# Designing a minibinder against an Rha family transcriptional regulator

This site asks a binder to cover aromatic side chains while accommodating the charges among them. The target, an Rha family transcriptional regulator from Mannheimia granulomatis (possibly one domain of it), presents a largely helical surface that mixes the two.

Target sequence: MHTKLIQLIHIGKEQLGMDEETYRSLLRQQFGKSSSKELKENELRQLIATLQQKGAKIRLPQMRTTLTPLQRKLWAVWKSTADEATNNALNAYVVRMGIDMRWNQLNNQQATFVLETLKQWQRRLGDKYE

Starting binder, 89 residues: MNIDIKEVEKEARRVMKELRKIKDPRKRDKLGFKLYEKYYNLVEDDEKLRKEITRLFVEIMDEYFGKAEPPYKDENGEWNPWTEPYLKQ

Predicted structure:
Amino acid sequence: MHTKLIQLIHIGKEQLGMDEETYRSLLRQQFGKSSSKELKENELRQLIATLQQKGAKIRLPQMRTTLTPLQRKLWAVWKSTADEATNNALNAYVVRMGIDMRWNQLNNQQATFVLETLKQWQRRLGDKYE
Amino acid sequence: MNIDIKEVEKEARRVMKELRKIKDPRKRDKLGFKLYEKYYNLVEDDEKLRKEITRLFVEIMDEYFGKAEPPYKDENGEWNPWTEPYLKQ
């Protein structure tokens, strides 16, 4: 949830002792924006990662649940199917289907399409080895 | 809404046959995906039919544009969705 991520950012900012001027400079530098309320959920997650790199002791709520159910299923099938089941390889696979999105940003119809394509490839592998 | 899978298949095959003529495979596949989105959204409350439409479009796009297999690294170590095996007939 967007509000929960904003709360974590403020906790991390406080842990680092980061004043408002430094924080606003970071937002402008990294995102070109003046407030965390202007950031999309994905950008908020990136900001949290930046604060963690700087030493903040904050944990993304539901780090394994920031994914939709379909995205989690897609990742699971990907890991069981691909020889090198990396993030970058899955993103390339998504681009092959005419979808200009990262796999963890897919909406339900996009994820449904990618998952079916991967399942059909998985079935072809089963036929090949049997 | 009354969706006839056989009519959807007929229209999808007609469109994908024309889209094959596009030289840029990225543009071709984006347009094919747009047609899929149209039909997926038309059957909003019928998950079984949505599954059938999704399967249909994956199969048709594989037939006309080539099967989508996981990409492999090119000689520079970069993942490339538009090189072999995706380009072999």

All structures and outcomes here are computed rather than measured, so real binding may differ.

The binder's second and third helices meet the target's Phe113, and a long loop runs past Tyr93, Arg96, Trp121 and Arg124. Each variant is made from, and compared with, the baseline, the best design so far. Three-letter names refer to the target unless assigned to the binder, and mutations are always in the binder.

## Around Arg96 and the start of the loop

The first variant changes aspartate 29 to asparagine in helix 2, where the aspartate forms a salt bridge with Arg96. The mutation is predicted to improve binding and enters the baseline. Asparagine hydrogen bonds to the backbone of Arg96, and the binder's Arg28 no longer sits near that like charge. A neutral amide, which can donate a hydrogen bond, may suit this stretch of backbone better than a carboxylate.

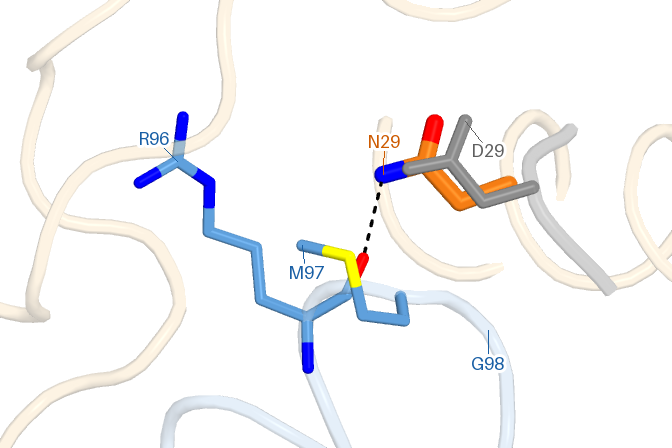
Aspartate 29 to asparagine beside Arg96, Met97 and Gly98, with the old side chain gray, the new one orange and target residues blue. Each close-up shows one of several predicted models, with close polar atoms joined by dashes; the description keeps to bonds found in a majority of the models.

In the loop, lysine 67 to histidine replaces a side chain lying against Arg124. This is predicted to be beneficial and is carried forward. The histidine packs against Met97 and Phe113, while its backbone hydrogen bonds to Tyr93 and Arg96. The gain plausibly comes from removing a positive charge near an arginine and settling a ring on nonpolar surface.

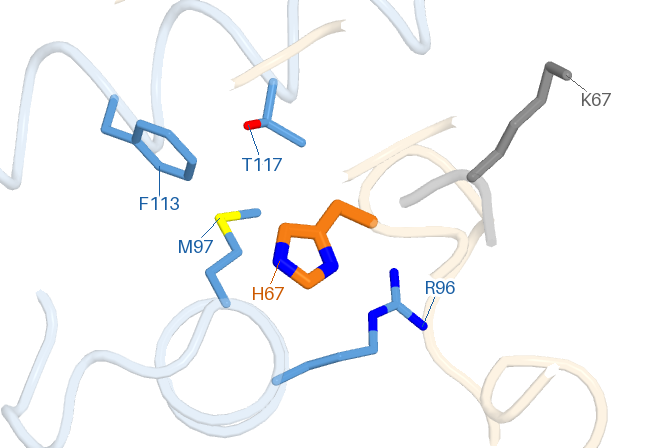
Lysine 67 to histidine near Arg96, Met97, Phe113 and Thr117, with the old binder laid onto the new pose.

Alanine 68 to glutamine lengthens a residue that rests on Gln120 and Trp121. The predicted effect is neutral, so alanine stays. Glutamine hydrogen bonds to Gln120 and Arg124, but the binder's Asp62 loses its own bond to Gln120, suggesting an even trade.

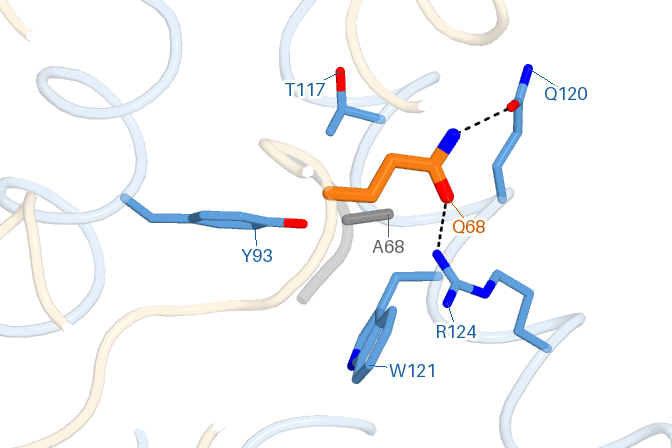
Alanine 68 to glutamine among Tyr93, Thr117, Gln120, Trp121 and Arg124.

One variant combines asparagine 29 to leucine, lysine 30 to arginine, glutamate 69 to methionine and proline 81 to tryptophan. The original residues respectively bond to the Arg96 backbone, pair with Asp100, pair with Arg124, and touch Ala92, Val95 and Arg96. The set is predicted to impair binding severely and is dropped. Tryptophan spreads over Ala89, Ala92, Tyr93 and Arg96, but both salt bridges and the asparagine's hydrogen bond disappear. Those polar losses may add up, though no single mutation can be blamed.

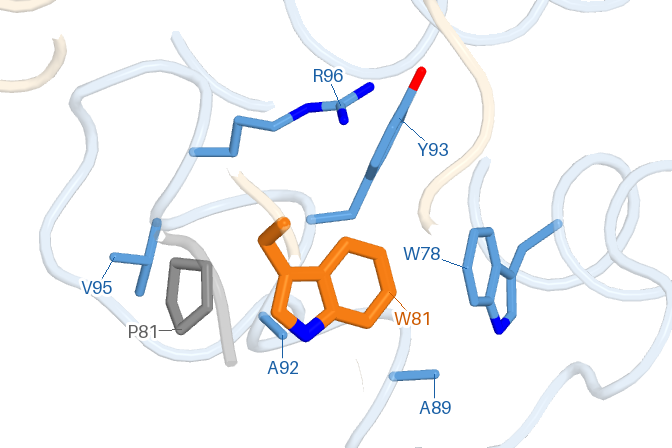
Proline 81 to tryptophan near Trp78, Ala89, Ala92, Tyr93 and Arg96.

## The loop prolines

Proline 70 to tryptophan alters a residue that packs against Trp121 and bonds through its backbone to Arg96. It is predicted to be deleterious and is not kept. The indole reaches Trp78, Thr81 and Ala82, yet the bond to Arg96 goes, as do neighboring backbone bonds to Tyr93. Proline probably holds the loop in a shape that matters more than extra contact area.

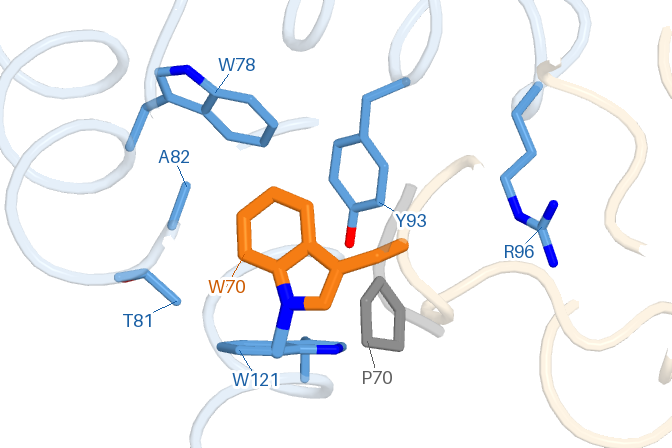
Proline 70 to tryptophan beside Trp78, Thr81, Ala82 and Trp121.

With proline 81 to isoleucine, at the contact with Ala92, Val95 and Arg96, predicted binding is essentially unchanged and the baseline stands. Isoleucine still covers Ala92 and Arg96 and adds a backbone bond to the latter, so the proline ring seems dispensable here.

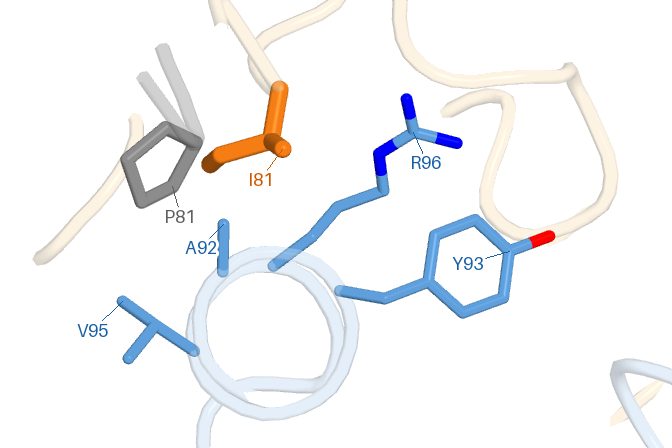
Proline 81 to isoleucine near Ala92, Tyr93, Val95 and Arg96.

## The helical face and the adjoining loop

Arginine 26 to lysine changes a salt-bridge partner of Asp100 in helix 2. The swap is predicted to be neutral and is set aside. Lysine hardly reaches the aspartate, which suggests that this bridge contributes little.

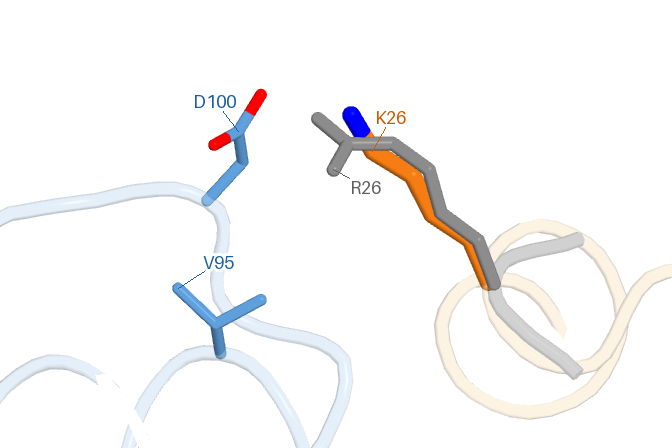
Arginine 26 to lysine near Val95 and Asp100.

In helix 3, valine 58 to isoleucine adds a carbon against Phe113, Glu116 and Thr117. This is predicted to impair binding, and valine remains. Isoleucine touches the same residues, while the binder's His67 loses its backbone bonds to Tyr93 and Arg96. The extra bulk may disturb a snug fit, although the contacts do not establish this.

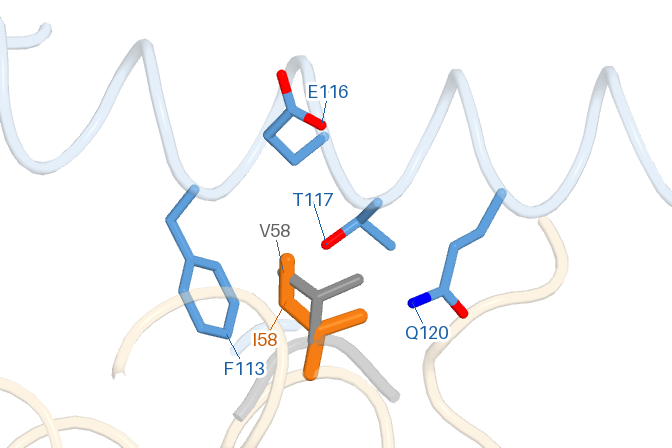
Valine 58 to isoleucine against Phe113, Glu116, Thr117 and Gln120.

Alanine 68 to phenylalanine, glutamate 69 to glutamine, asparagine 80 to leucine and tryptophan 82 to isoleucine come together. The alanine touches Gln120 and Trp121, the glutamate pairs with Arg124, the asparagine has no stable partner, and the tryptophan covers Val95 and Arg96. The combination is predicted to be deleterious and is discarded. Phenylalanine lies against Met97 and Thr117 instead, glutamine forfeits the salt bridge, and neither leucine nor isoleucine holds a contact. Any of the lost interactions could contribute.

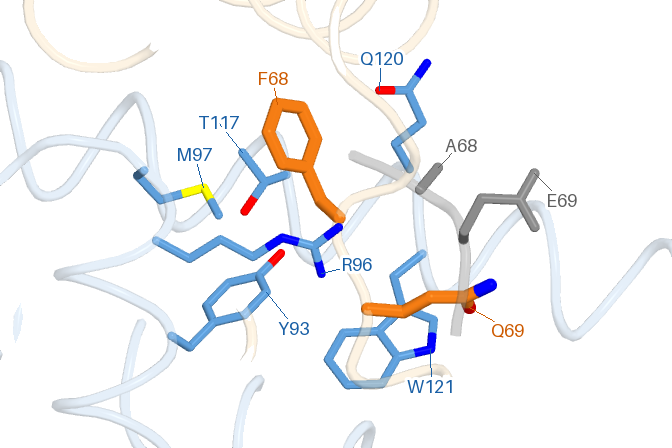
Alanine 68 to phenylalanine and glutamate 69 to glutamine near Arg96, Met97, Thr117 and Trp121, with the old binder laid onto the new pose.

Phenylalanine 33 to asparagine removes a helix 2 ring lying across Gly98, Ile99, Gln110 and Phe113. Little change in binding is predicted, and the ring is retained. Asparagine still touches Gly98 and Ile99 and hydrogen bonds to the Met97 backbone, perhaps compensating for the lost packing.

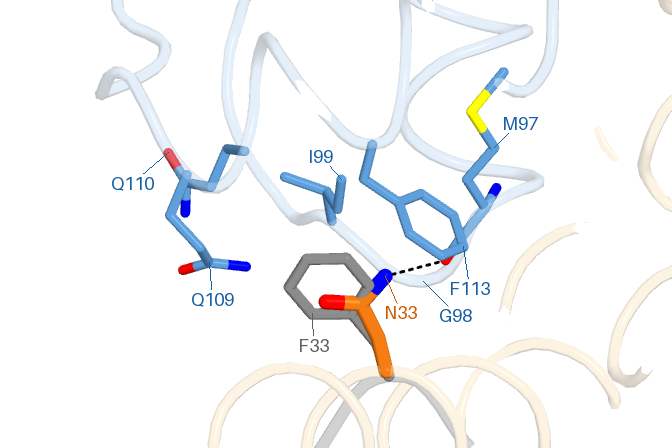
Phenylalanine 33 to asparagine near Met97, Gly98, Ile99, Gln110 and Phe113.

## The loop and its junction with helix 3

Proline 81 to lysine puts a charge where the proline meets Ala92, Val95 and Arg96. The variant is predicted to be neutral and is not adopted. Lysine makes no lasting contact with the target, implying that packing at this position is optional.

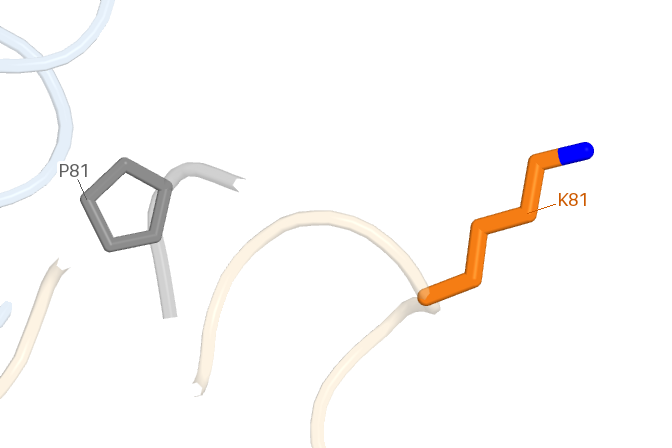
Proline 81 to lysine, with the old binder laid onto the new pose and no target residue close enough to draw.

Another variant joins methionine 61 to arginine, histidine 67 to lysine, tryptophan 82 to phenylalanine and glutamate 84 to proline. The methionine and histidine both touch Phe113, the tryptophan covers Val95 and Arg96, and the glutamate has no regular contact. Together they are predicted to impair binding, leaving the baseline as it is. Phenylalanine keeps the tryptophan's partners and proline touches nothing consistently, but arginine moves to Met97 and lysine returns beside Arg124. Charge repulsion and lost packing on Phe113 are likely contributors, consistent with the earlier result at position 67.

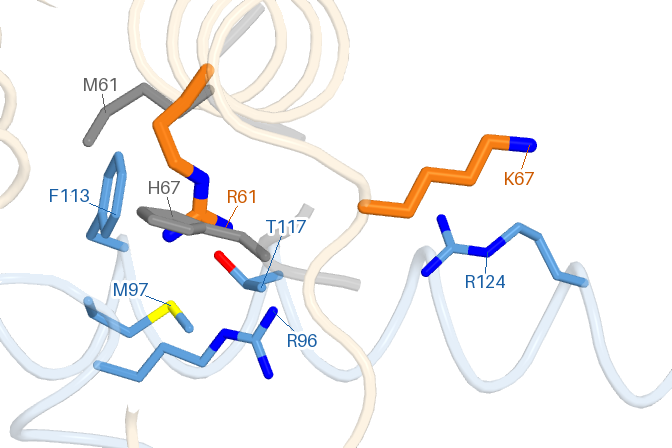
Histidine 67 to lysine and methionine 61 to arginine near Met97, Phe113 and Arg124, with the old binder laid onto the new pose.

Aspartate 62 to leucine replaces a helix 3 residue that hydrogen bonds to Gln120 and pairs with Arg124. The predicted result is neutral, so aspartate stays. Leucine lies against Thr117 and Gln120, and this packing may offset the polar losses.

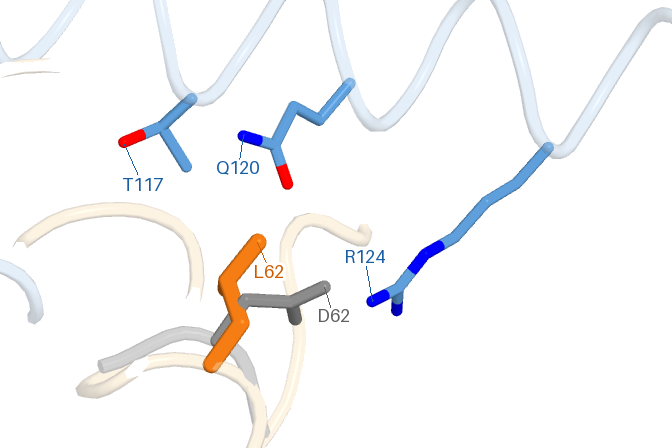
Aspartate 62 to leucine beside Thr117, Gln120 and Arg124.

Glutamate 69 to aspartate is tested with glutamate 78 to aspartate, tryptophan 82 to phenylalanine and lysine 88 to leucine. Position 69 pairs with Arg124 and bonds through its backbone to Tyr93 and Arg96, position 82 covers Val95 and Arg96, and the others lack stable contacts. This variant is predicted to improve binding and becomes the baseline. The existing interactions survive, and the binder's Tyr72 and Pro81 gain, respectively, packing and a backbone bond with Arg96. Smaller side chains may let the loop sit closer, but the credit cannot be divided among the mutations.

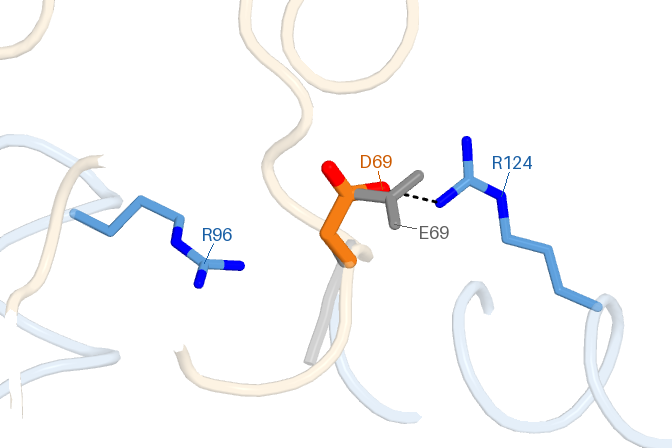
Glutamate 69 to aspartate with Arg96 and Arg124.

Alanine 68 to glutamate introduces an acid where alanine touches Gln120 and Trp121 and its backbone bonds to Arg124. It is predicted to be strongly deleterious and is rejected. The glutamate forms a salt bridge with Arg96, the alanine's contacts vanish, and the binder's pose shifts. Since similarly sized glutamine is tolerated in an earlier baseline, charge is the likelier cause, perhaps drawing the loop toward Arg96.

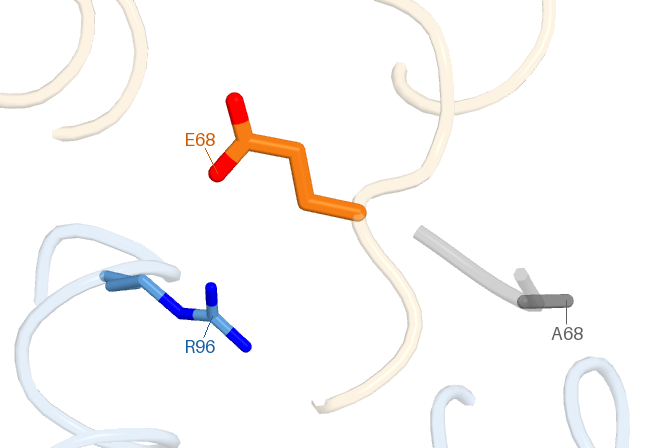
Alanine 68 to glutamate with Arg96.

## Contacts with Gln109, Arg96 and Asp100

Tyrosine 40 to phenylalanine removes the hydroxyl from a helix 2 ring resting on Gln109. No appreciable change in binding is predicted, and tyrosine is kept. Phenylalanine makes the same contact, so the hydroxyl appears unnecessary.

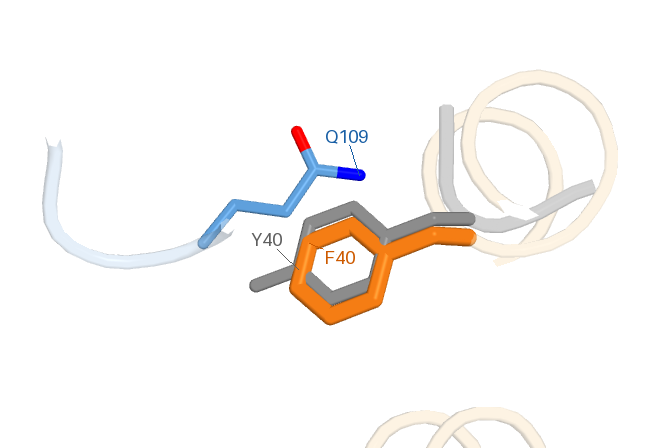
Tyrosine 40 to phenylalanine beside Gln109.

Tyrosine 72 to histidine shrinks a loop residue that packs against Arg96. This is predicted to be neutral, and the baseline holds. Histidine only grazes the arginine, suggesting that the tyrosine's contact is minor.

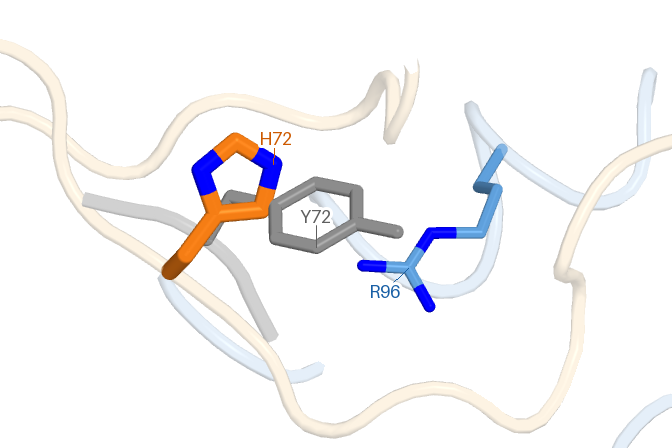
Tyrosine 72 to histidine beside Arg96.

Lysine 30 to leucine replaces a residue that touches Gly98 and pairs with Asp100. Predicted binding stays about level, and the mutation is not taken up. Leucine merely brushes Gly98, so this salt bridge also seems expendable on its own.

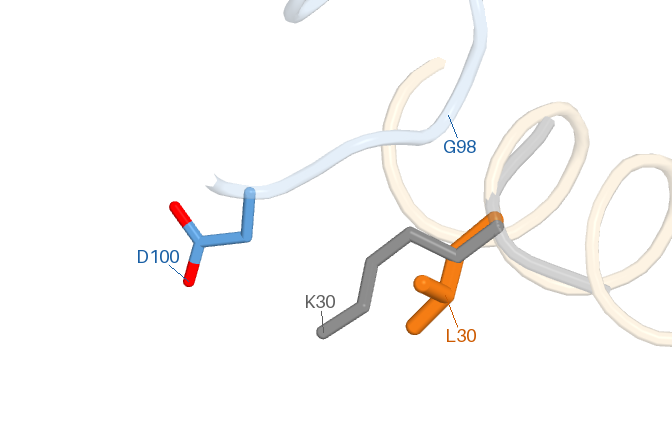
Lysine 30 to leucine near Gly98 and Asp100.

## What the target wants

The best design carries aspartate 29 to asparagine, lysine 67 to histidine, glutamate 69 to aspartate, glutamate 78 to aspartate, tryptophan 82 to phenylalanine and lysine 88 to leucine. It is predicted to bind far better than the start, with a confidently modelled interface.

Final sequence: MNIDIKEVEKEARRVMKELRKIKDPRKRNKLGFKLYEKYYNLVEDDEKLRKEITRLFVEIMDEYFGHADPPYKDENGDWNPFTEPYLLQ

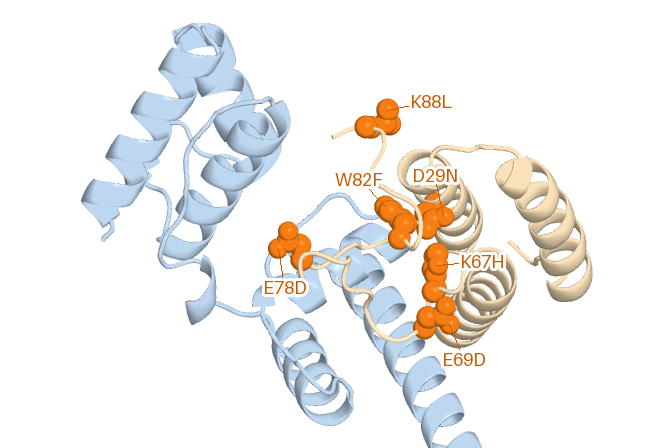
The final complex, with the target pale blue, the binder pale orange and side chains that differ from the start as orange spheres.

The predictions favor a loop, at binder positions 67 to 71, that offers its backbone to Tyr93 and Arg96 and lies against Trp121. They prefer histidine at 67, alanine or glutamine at 68 and proline at 70. An acid at 69 and an aromatic ring at 82 accompany every improvement, though neither is tested alone. On the helices, they favor a neutral amide at 29 for the Arg96 backbone and a compact valine at 58 against Phe113.

Binder positions 26, 30, 33, 40, 62, 72 and 81 each tolerate the single substitutions tried. The predictions argue against a positive charge at 67, a negative charge at 68, added bulk at 58 or 70, and giving up several polar contacts at once.